Target, the tyrosine-protein phosphatase domain of human dual specificity protein phosphatase 2: GPVEILPYLFLGSCSHSSDLQGLQACGITAVLNVSASCPNHFEGLFRYKSIPVEDNQMVEISAWFQEAIGFIDWVKNSGGRVLVHCQAGISRSATICLAYLMQSRRVRLDEAFDFVKQRRGVISPNFSFMGQLLQFETQVLC

Starting design, a 66-residue minibinder: HDYEAMSLEELEELLAELKQELIDLPRVLAIWRRYRESPEDIRQVKDRYREVQVMKKEVEEEIAAR

This is the structural model for those sequences.
Amino acid sequence: GPVEILPYLFLGSCSHSSDLQGLQACGITAVLNVSASCPNHFEGLFRYKSIPVEDNQMVEISAWFQEAIGFIDWVKNSGGRVLVHCQAGISRSATICLAYLMQSRRVRLDEAFDFVKQRRGVISPNFSFMGQLLQFETQVLC
Amino acid sequence: HDYEAMSLEELEELLAELKQELIDLPRVLAIWRRYRESPEDIRQVKDRYREVQVMKKEVEEEIAAR
Repeated sequence: GPVEILPYLFLGSCSHSSDLQGLQACGITAVLNVSASCPNHFEGLFRYKSIPVEDNQMVEISAWFQEAIGFIDWVKNSGGRVLVHCQAGISRSATICLAYLMQSRRVRLDEAFDFVKQRRGVISPNFSFMGQLLQFETQVLC
Repeated sequence: HDYEAMSLEELEELLAELKQELIDLPRVLAIWRRYRESPEDIRQVKDRYREVQVMKKEVEEEIAAR
């Protein structure tokens, strides 16, 4: 099933997002879909936001960070739980979770990465996304 | 690499970006060496670092020529 990063924040794949029983077992109330290709399977049952990006070096995923963070915070403040997912739950959705942790906990990328990696060992943002996270670190911690 | 076509302002902005990338890439490398086992991923970071060093030198030479 999806991996709990924080009590209200879960990280997963497109497969997790298509598993209604799994989402309900985790108490998911909202889904942040960080992909261009994975559908929003249960519109009407969960609150959805889509960030339609591909997992490649040309994508400026950081342009979406504040919108993603705002959605996650909105879900948290509403007492809900959000699944953040992409296709594989390795690069795009991990990048969003890392950005969220860095801003919300005011920690450096190194610490955020350790935290998420310990919970979902397969995370591996692409090279460009790692660079964008370091640029974001400067913006949020300075 | 047509730095001659760029304005001085554009060159200075590029130089600042290249300098920041040289600061950032060792941190990416350190994280990836800790958690990634793929030689290709490590090579990609090292190759980019070398590329940025060359670009930085070329941009600095163009600025000095103005």

The site was a largely helical surface, with hydrophobic L109, F113, F127, M130 and L134, charged R108, D110, D114, K117 and E137, and a loop running from I123 to N126. The binder's first helix lay across it, while the second rested against F127. Throughout, residues numbered above 100 are the target's and the rest are the binder's. All structures and outcomes here were computed, not measured.

## Mutant 1: positions 24, 31 and 36

Relative to the starting design, D to Y at position 24, I to K at 31 and R to S at 36 made a far poorer predicted binder. On the first helix, D24 had touched L134 and I31 had sat among L109, D110, F113 and M130, while R36, in the connecting loop, had hydrogen-bonded to S124 and P125. The mutant could not be placed reliably. Burying a lysine is a plausible cause, though no edit was isolated.

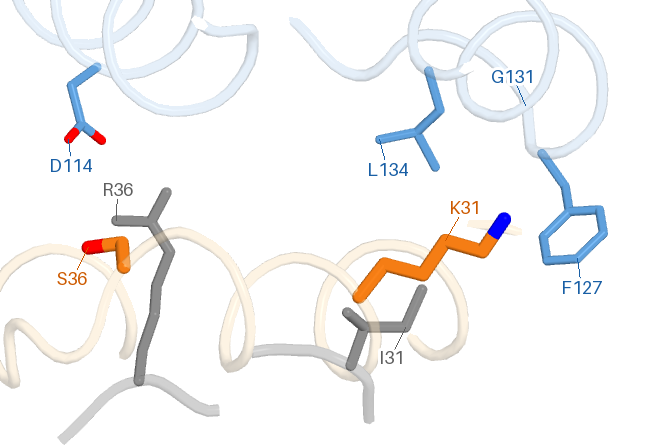
I to K at 31 and R to S at 36, with the old binder laid onto the new pose, showing old side chains in gray, new in orange, and target D114, F127, G131 and L134 in blue. In every panel, a dashed line is a polar contact in that particular model; the text counts only contacts that most of the models share.

## Mutant 2: positions 25, 32 and 36

With L to V at position 25, W to F at 32 and R to L at 36, predicted affinity stayed about where it was. V25 still reached F127, but the smaller ring at 32 kept only M130. L36 let go of the target loop, and R34 lost its salt bridge to D114. New contacts from Q20, E21 and D24 may have compensated. The starting design remained the current lead.

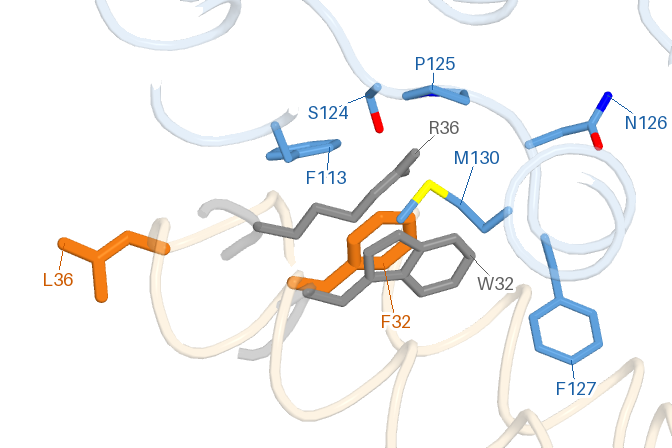
W to F at 32 and R to L at 36, with target S124, P125, N126, F127 and M130.

## Mutant 3: positions 32, 34 and 35

The first helix received W to Y at position 32, R to K at 34 and Y to F at 35. Predicted binding improved, and this became the current lead. Y32 gave up the tryptophan's packing against N126 and F127 but kept M130 and hydrogen-bonded to the P125 backbone. The salt bridge from 34 moved from D114 to D110. F35 stayed against F113 and D114, losing the K117 contact and the hydrogen bond to D114. This comparison alone could not apportion the credit.

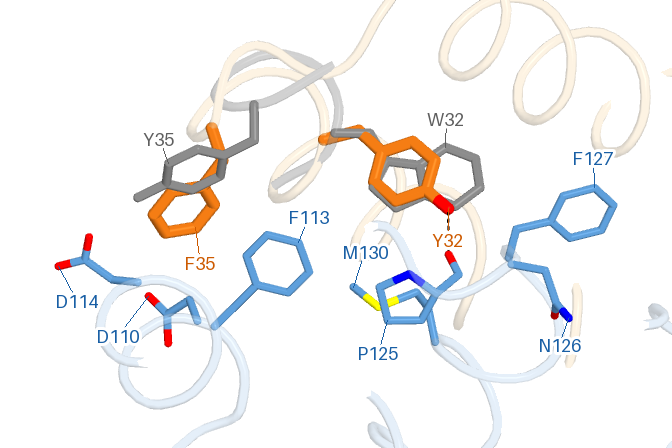
W to Y at 32 and Y to F at 35, with target F113, D114, P125 and M130.

## Mutant 4: positions 24, 27 and 48

For D to T at position 24, R to Y at 27 and R to V at 48, the prediction was far worse than for the current lead. D24 had hydrogen-bonded to Q135, R27 had paired with E137, and R48, on the second helix, had leaned on F127. No dependable pose emerged to show which change mattered, and the edits were dropped.

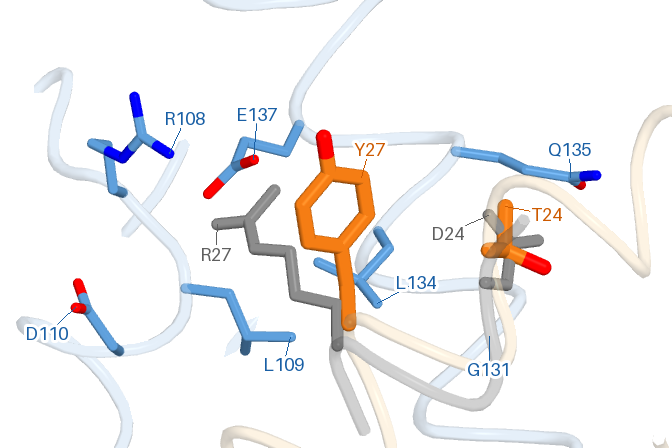
R to Y at 27 and D to T at 24, with target R108, L134, Q135 and E137.

## Mutant 5: position 35

Here F to Q at position 35 was examined, and it diminished modelled binding. The glutamine touched F113 and K117 and hydrogen-bonded to D114, but K34 lost its salt bridge to D110 and E37 its links to K117 and S124. A flexible amide apparently suited the spot beside F113 less well than a nonpolar ring. F35 stayed.

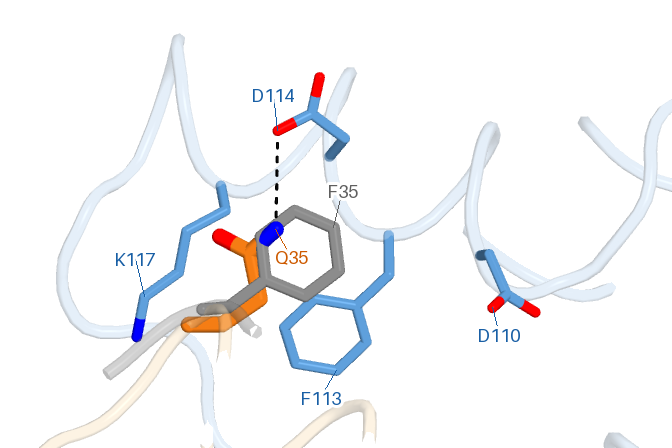
F to Q at 35, with target D110, F113, D114 and K117.

## Mutant 6: position 31

The mutant with I to Y at position 31 was expected to bind far more weakly than the current lead. Isoleucine had nestled among L109, D110, F113 and M130, whereas tyrosine gave no trustworthy complex. That pocket probably could not accommodate a large ring with a polar tip. I31 was kept.

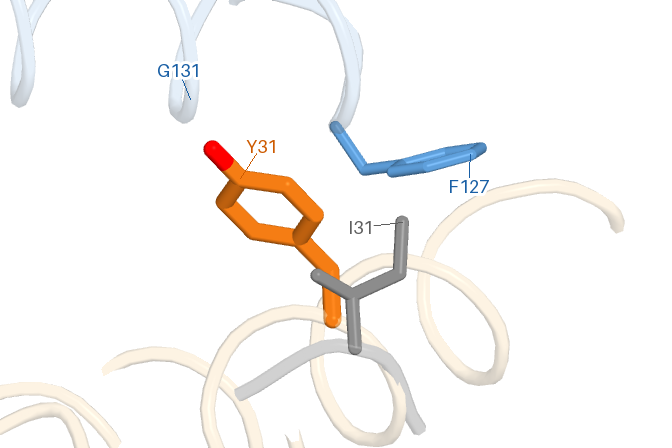
I to Y at 31, the old binder overlaid on the new pose, with target F127 and G131.

## Mutant 7: positions 20, 31 and 35

Compared with the current lead, Q to H at position 20, I to V at 31 and F to K at 35 made a much poorer predicted binder, and were discarded. Q20 had touched Q135, while I31 and F35 had both met F113. The new pose was uncertain. Valine may have underfilled the pocket, or lysine may have been a poor substitute for the ring.

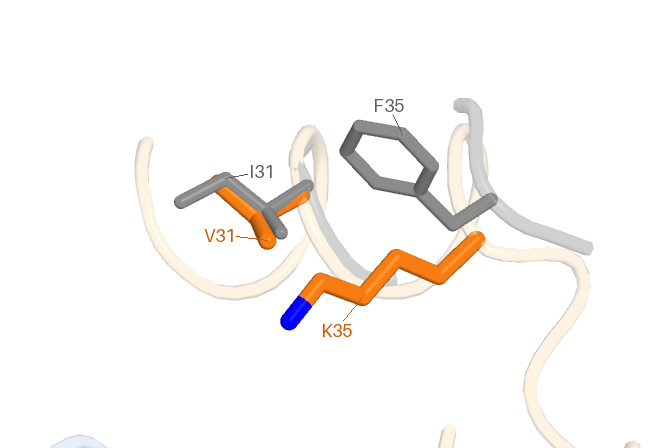
I to V at 31 and F to K at 35, the old binder overlaid on the new pose.

## Mutant 8: positions 13, 27 and 32

With E to R at position 13, R to E at 27 and Y to W at 32, computed affinity probably fell. Position 13 had no stable target contact either way. E27 still touched L134, but the reversed charge could not pair with E137. W32 kept M130 without bonding to the P125 backbone. Either loss could have contributed, and the current lead stood.

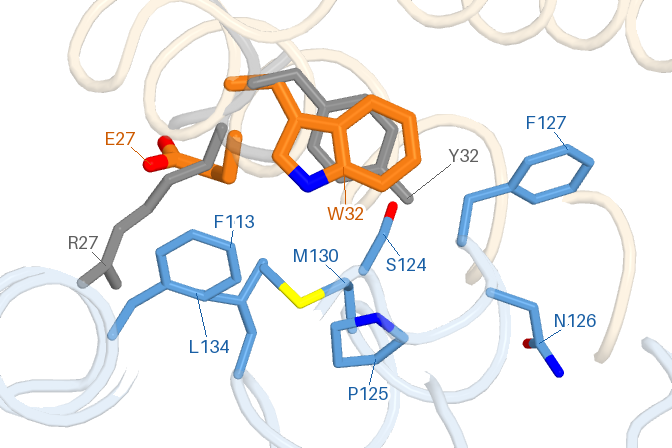
Y to W at 32 and R to E at 27, with target P125, F127, M130 and L134.

## Mutant 9: positions 27, 37 and 48

The edits were R to Y at position 27, E to F at 37 and R to Y at 48. Predicted binding was essentially unchanged, and they were not kept. Y27 held L134 without the E137 salt bridge, and Y48 stayed on F127. In the binder's loop, F37 exchanged polar bonds to K117 and S124 for packing against F113 and S124, while I31 slipped off F113. Aromatic packing may have offset the losses.

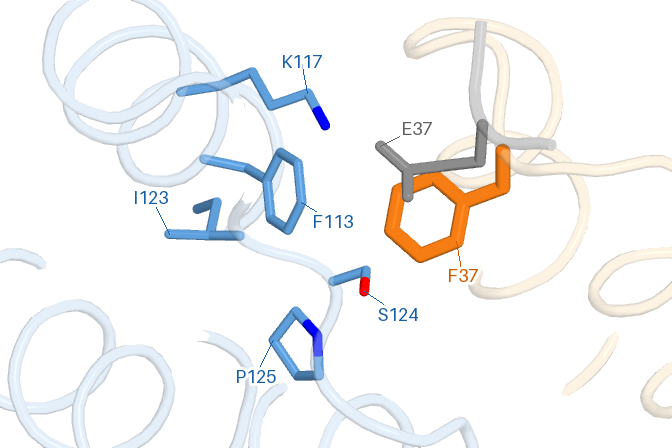
E to F at 37, with target F113, K117, I123, S124 and P125.

## Mutant 10: position 35

For F to Y at position 35, the prediction was worse, so F35 remained. The restored hydroxyl bonded to D114 again, but Y32 lost its bond to the P125 backbone and K34 swung from D110 to D114. This reversal suggested that phenylalanine had contributed to the gain in mutant 3. As with glutamine, bonding to D114 seemed not to repay the disturbance to neighbouring contacts.

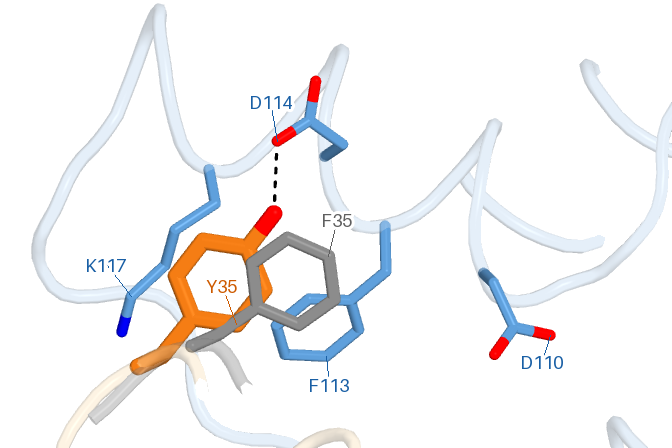
F to Y at 35, with target D110, F113, D114 and K117.

## Mutant 11: positions 32, 35 and 41

Here Y to M at position 32, F to K at 35 and D to R at 41 were examined. They greatly diminished modelled binding and were dropped. Y32 and the second helix's D41 had hydrogen-bonded to the target loop at P125 and S124, and F35 had rested on F113. Losing both the loop bonds and the ring packing could explain the result, but the pose was too doubtful to tell.

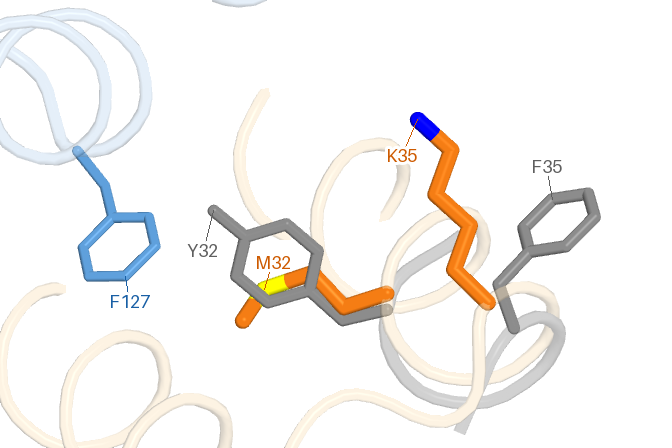
Y to M at 32 and F to K at 35, the old binder overlaid on the new pose, with target F127.

## Mutant 12: positions 20, 24 and 28

The mutant with Q to N at position 20, D to Y at 24 and V to I at 28 was expected to bind on par with the current lead, which stayed. N20 hydrogen-bonded to Q135, Y24 lay against G131 and L134, and I28 added L134 to its contacts with F127 and M130. Meanwhile Y32 lost its P125 bond and K34 its D110 bridge, perhaps cancelling any gain. Y24 was evidently tolerable here, making it a less likely culprit in mutant 1.

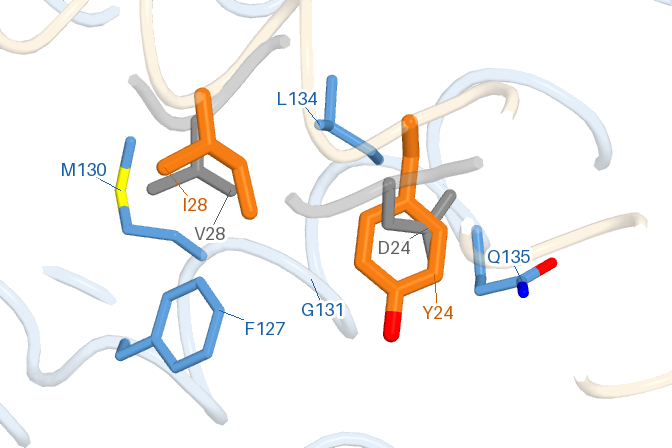
V to I at 28 and D to Y at 24, with target F127, M130, G131, L134 and Q135.

## Mutant 13: positions 34, 37 and 44

Against the current lead, K to N at position 34, E to Y at 37 and Q to L at 44 made a far poorer predicted binder, and were rejected. K34 and E37 had formed salt bridges with D110 and K117, while Q44 had only grazed F127. The mutant had no reliable placement. Each bridge had been lost before without a net penalty, so neither loss alone readily explained this.

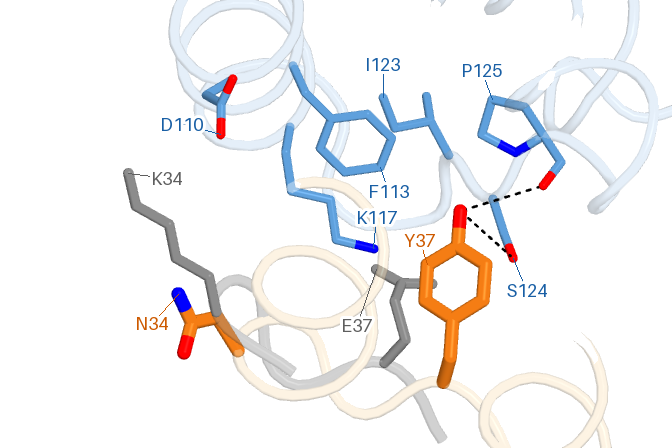
E to Y at 37 and K to N at 34, with target D110, F113, K117 and S124.

## Mutant 14: positions 12, 24 and 44

With E to R at position 12, D to N at 24 and Q to E at 44, predicted affinity held roughly steady, and the current lead was retained. Position 12 stayed off the interface, N24 kept L134 without bonding to Q135, and E44 settled against F127. The contacts of Q20 with Q135 and K34 with D110 also lapsed, suggesting that these peripheral interactions counted for little.

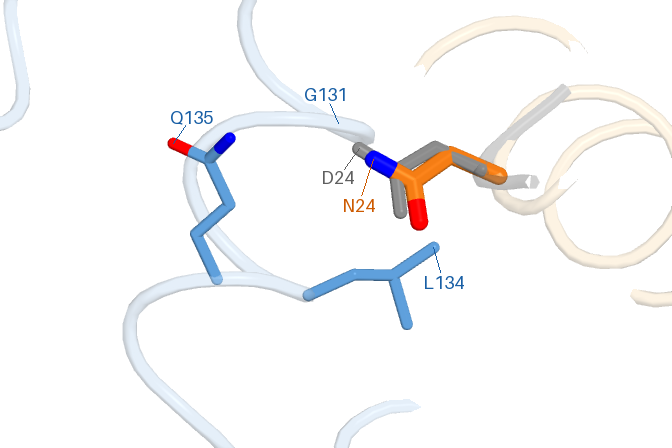
D to N at 24, with target G131, L134 and Q135.

## Mutant 15: position 37

A single edit was made, E to Q at position 37. Predicted binding improved greatly, and this became the current lead. The glutamate had formed a salt bridge with K117 and a hydrogen bond with S124. Glutamine hydrogen-bonded to both, added a bond to the I123 backbone and lay against F113, while F35 gained contact with K117. An amide can donate to a backbone carbonyl, which a carboxylate cannot, and it costs less to remove from water. Both properties likely helped.

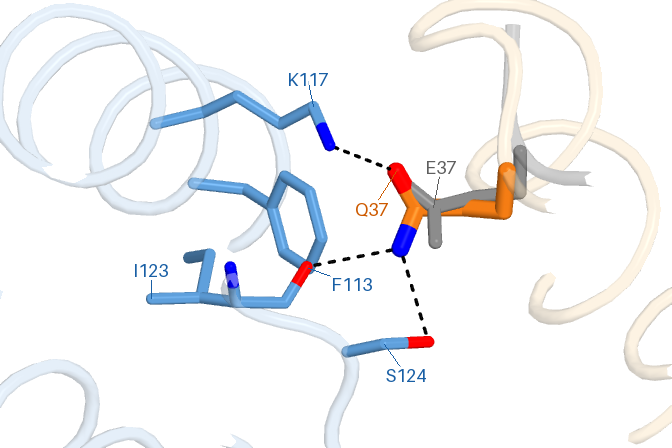
E to Q at 37, with target F113, K117, I123 and S124.

## Mutant 16: positions 33, 40 and 60

For R to E at position 33, E to R at 40 and E to K at 60, the prediction was slightly better, and all were carried forward. Position 33 lay on the first helix and the others on the second. None engaged the target consistently before or after, so the contacts did not explain the gain.

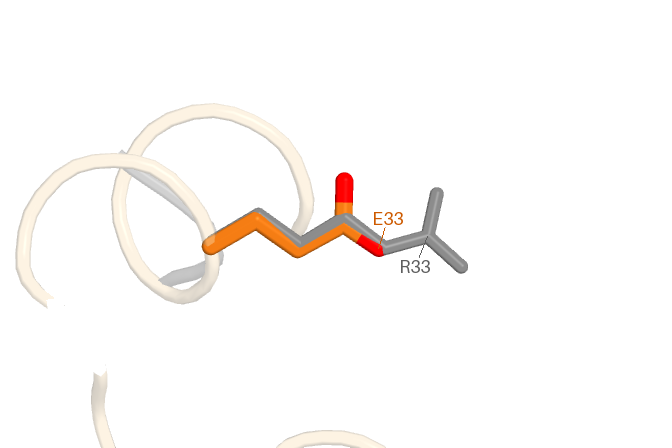
R to E at 33, with no target residue near enough to draw.

## Mutant 17: positions 20, 24 and 44

Here Q to E at position 20, D to T at 24 and Q to S at 44 were examined. Modelled binding was essentially unaffected, and they were not adopted. E20 only brushed Q135, T24 traded L134 and Q135 for G131, and S44 still met F127. L25 also regained F127. These positions again appeared tolerant.

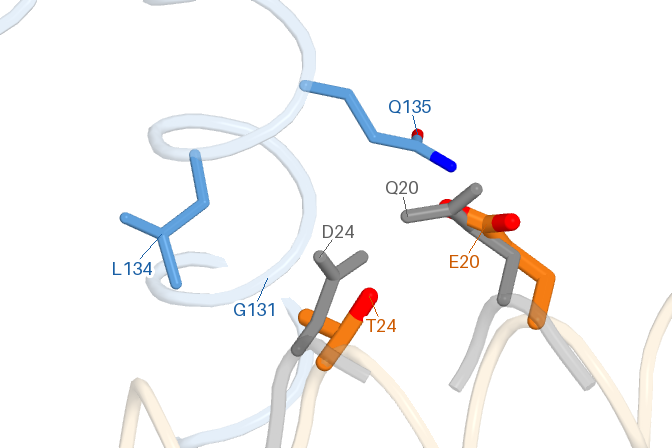
D to T at 24 and Q to E at 20, with target G131, L134 and Q135.

## The final design

The best design was mutant 16, which combined the edits of mutants 3, 15 and 16 and was predicted to bind far better than the start, in a confidently modelled complex.

Final sequence: HDYEAMSLEELEELLAELKQELIDLPRVLAIYEKFRQSPRDIRQVKDRYREVQVMKKEVKEEIAAR

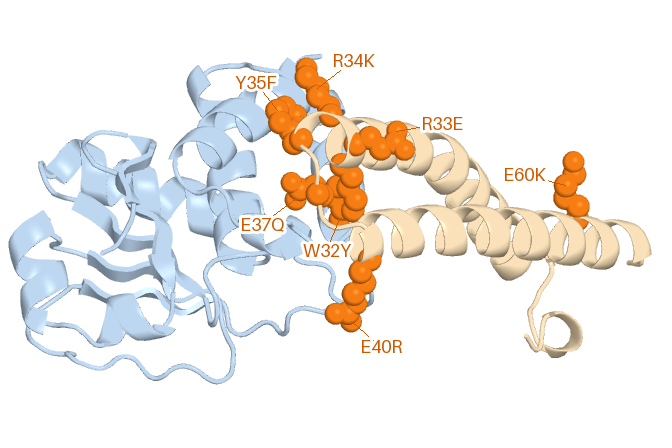
The final complex, with the target pale blue, the binder pale orange and side chains that differ from the start as orange spheres.

## What the target wanted

The predictions favored a nonpolar face on the binder's first helix: valine or isoleucine at 28 against F127 and M130, isoleucine at 31 among L109, F113 and M130, and phenylalanine at 35 against F113. Beside it they favored neutral hydrogen-bond donors that reached the backbone of the target loop, most clearly glutamine at 37 and, less certainly, tyrosine at 32. On the second helix, D41 bonded to S124, and Q44, V45 and R48 covered F127. R27 and K34 paired with E137 and D110, although either bridge could be traded away, and positions 20, 24 and 44 accepted several side chains.

The predictions disfavored tyrosine at 31, glutamine or tyrosine at 35, and glutamate in place of the amide at 37. Lysine or valine at 31 and lysine at 35 were also suspect, though tried only alongside other edits. Placement seemed to decide a hydrogen bond's worth: bonding from 35 to D114 accompanied weaker predicted binding, whereas bonding from 37 to the loop backbone accompanied the largest predicted gain.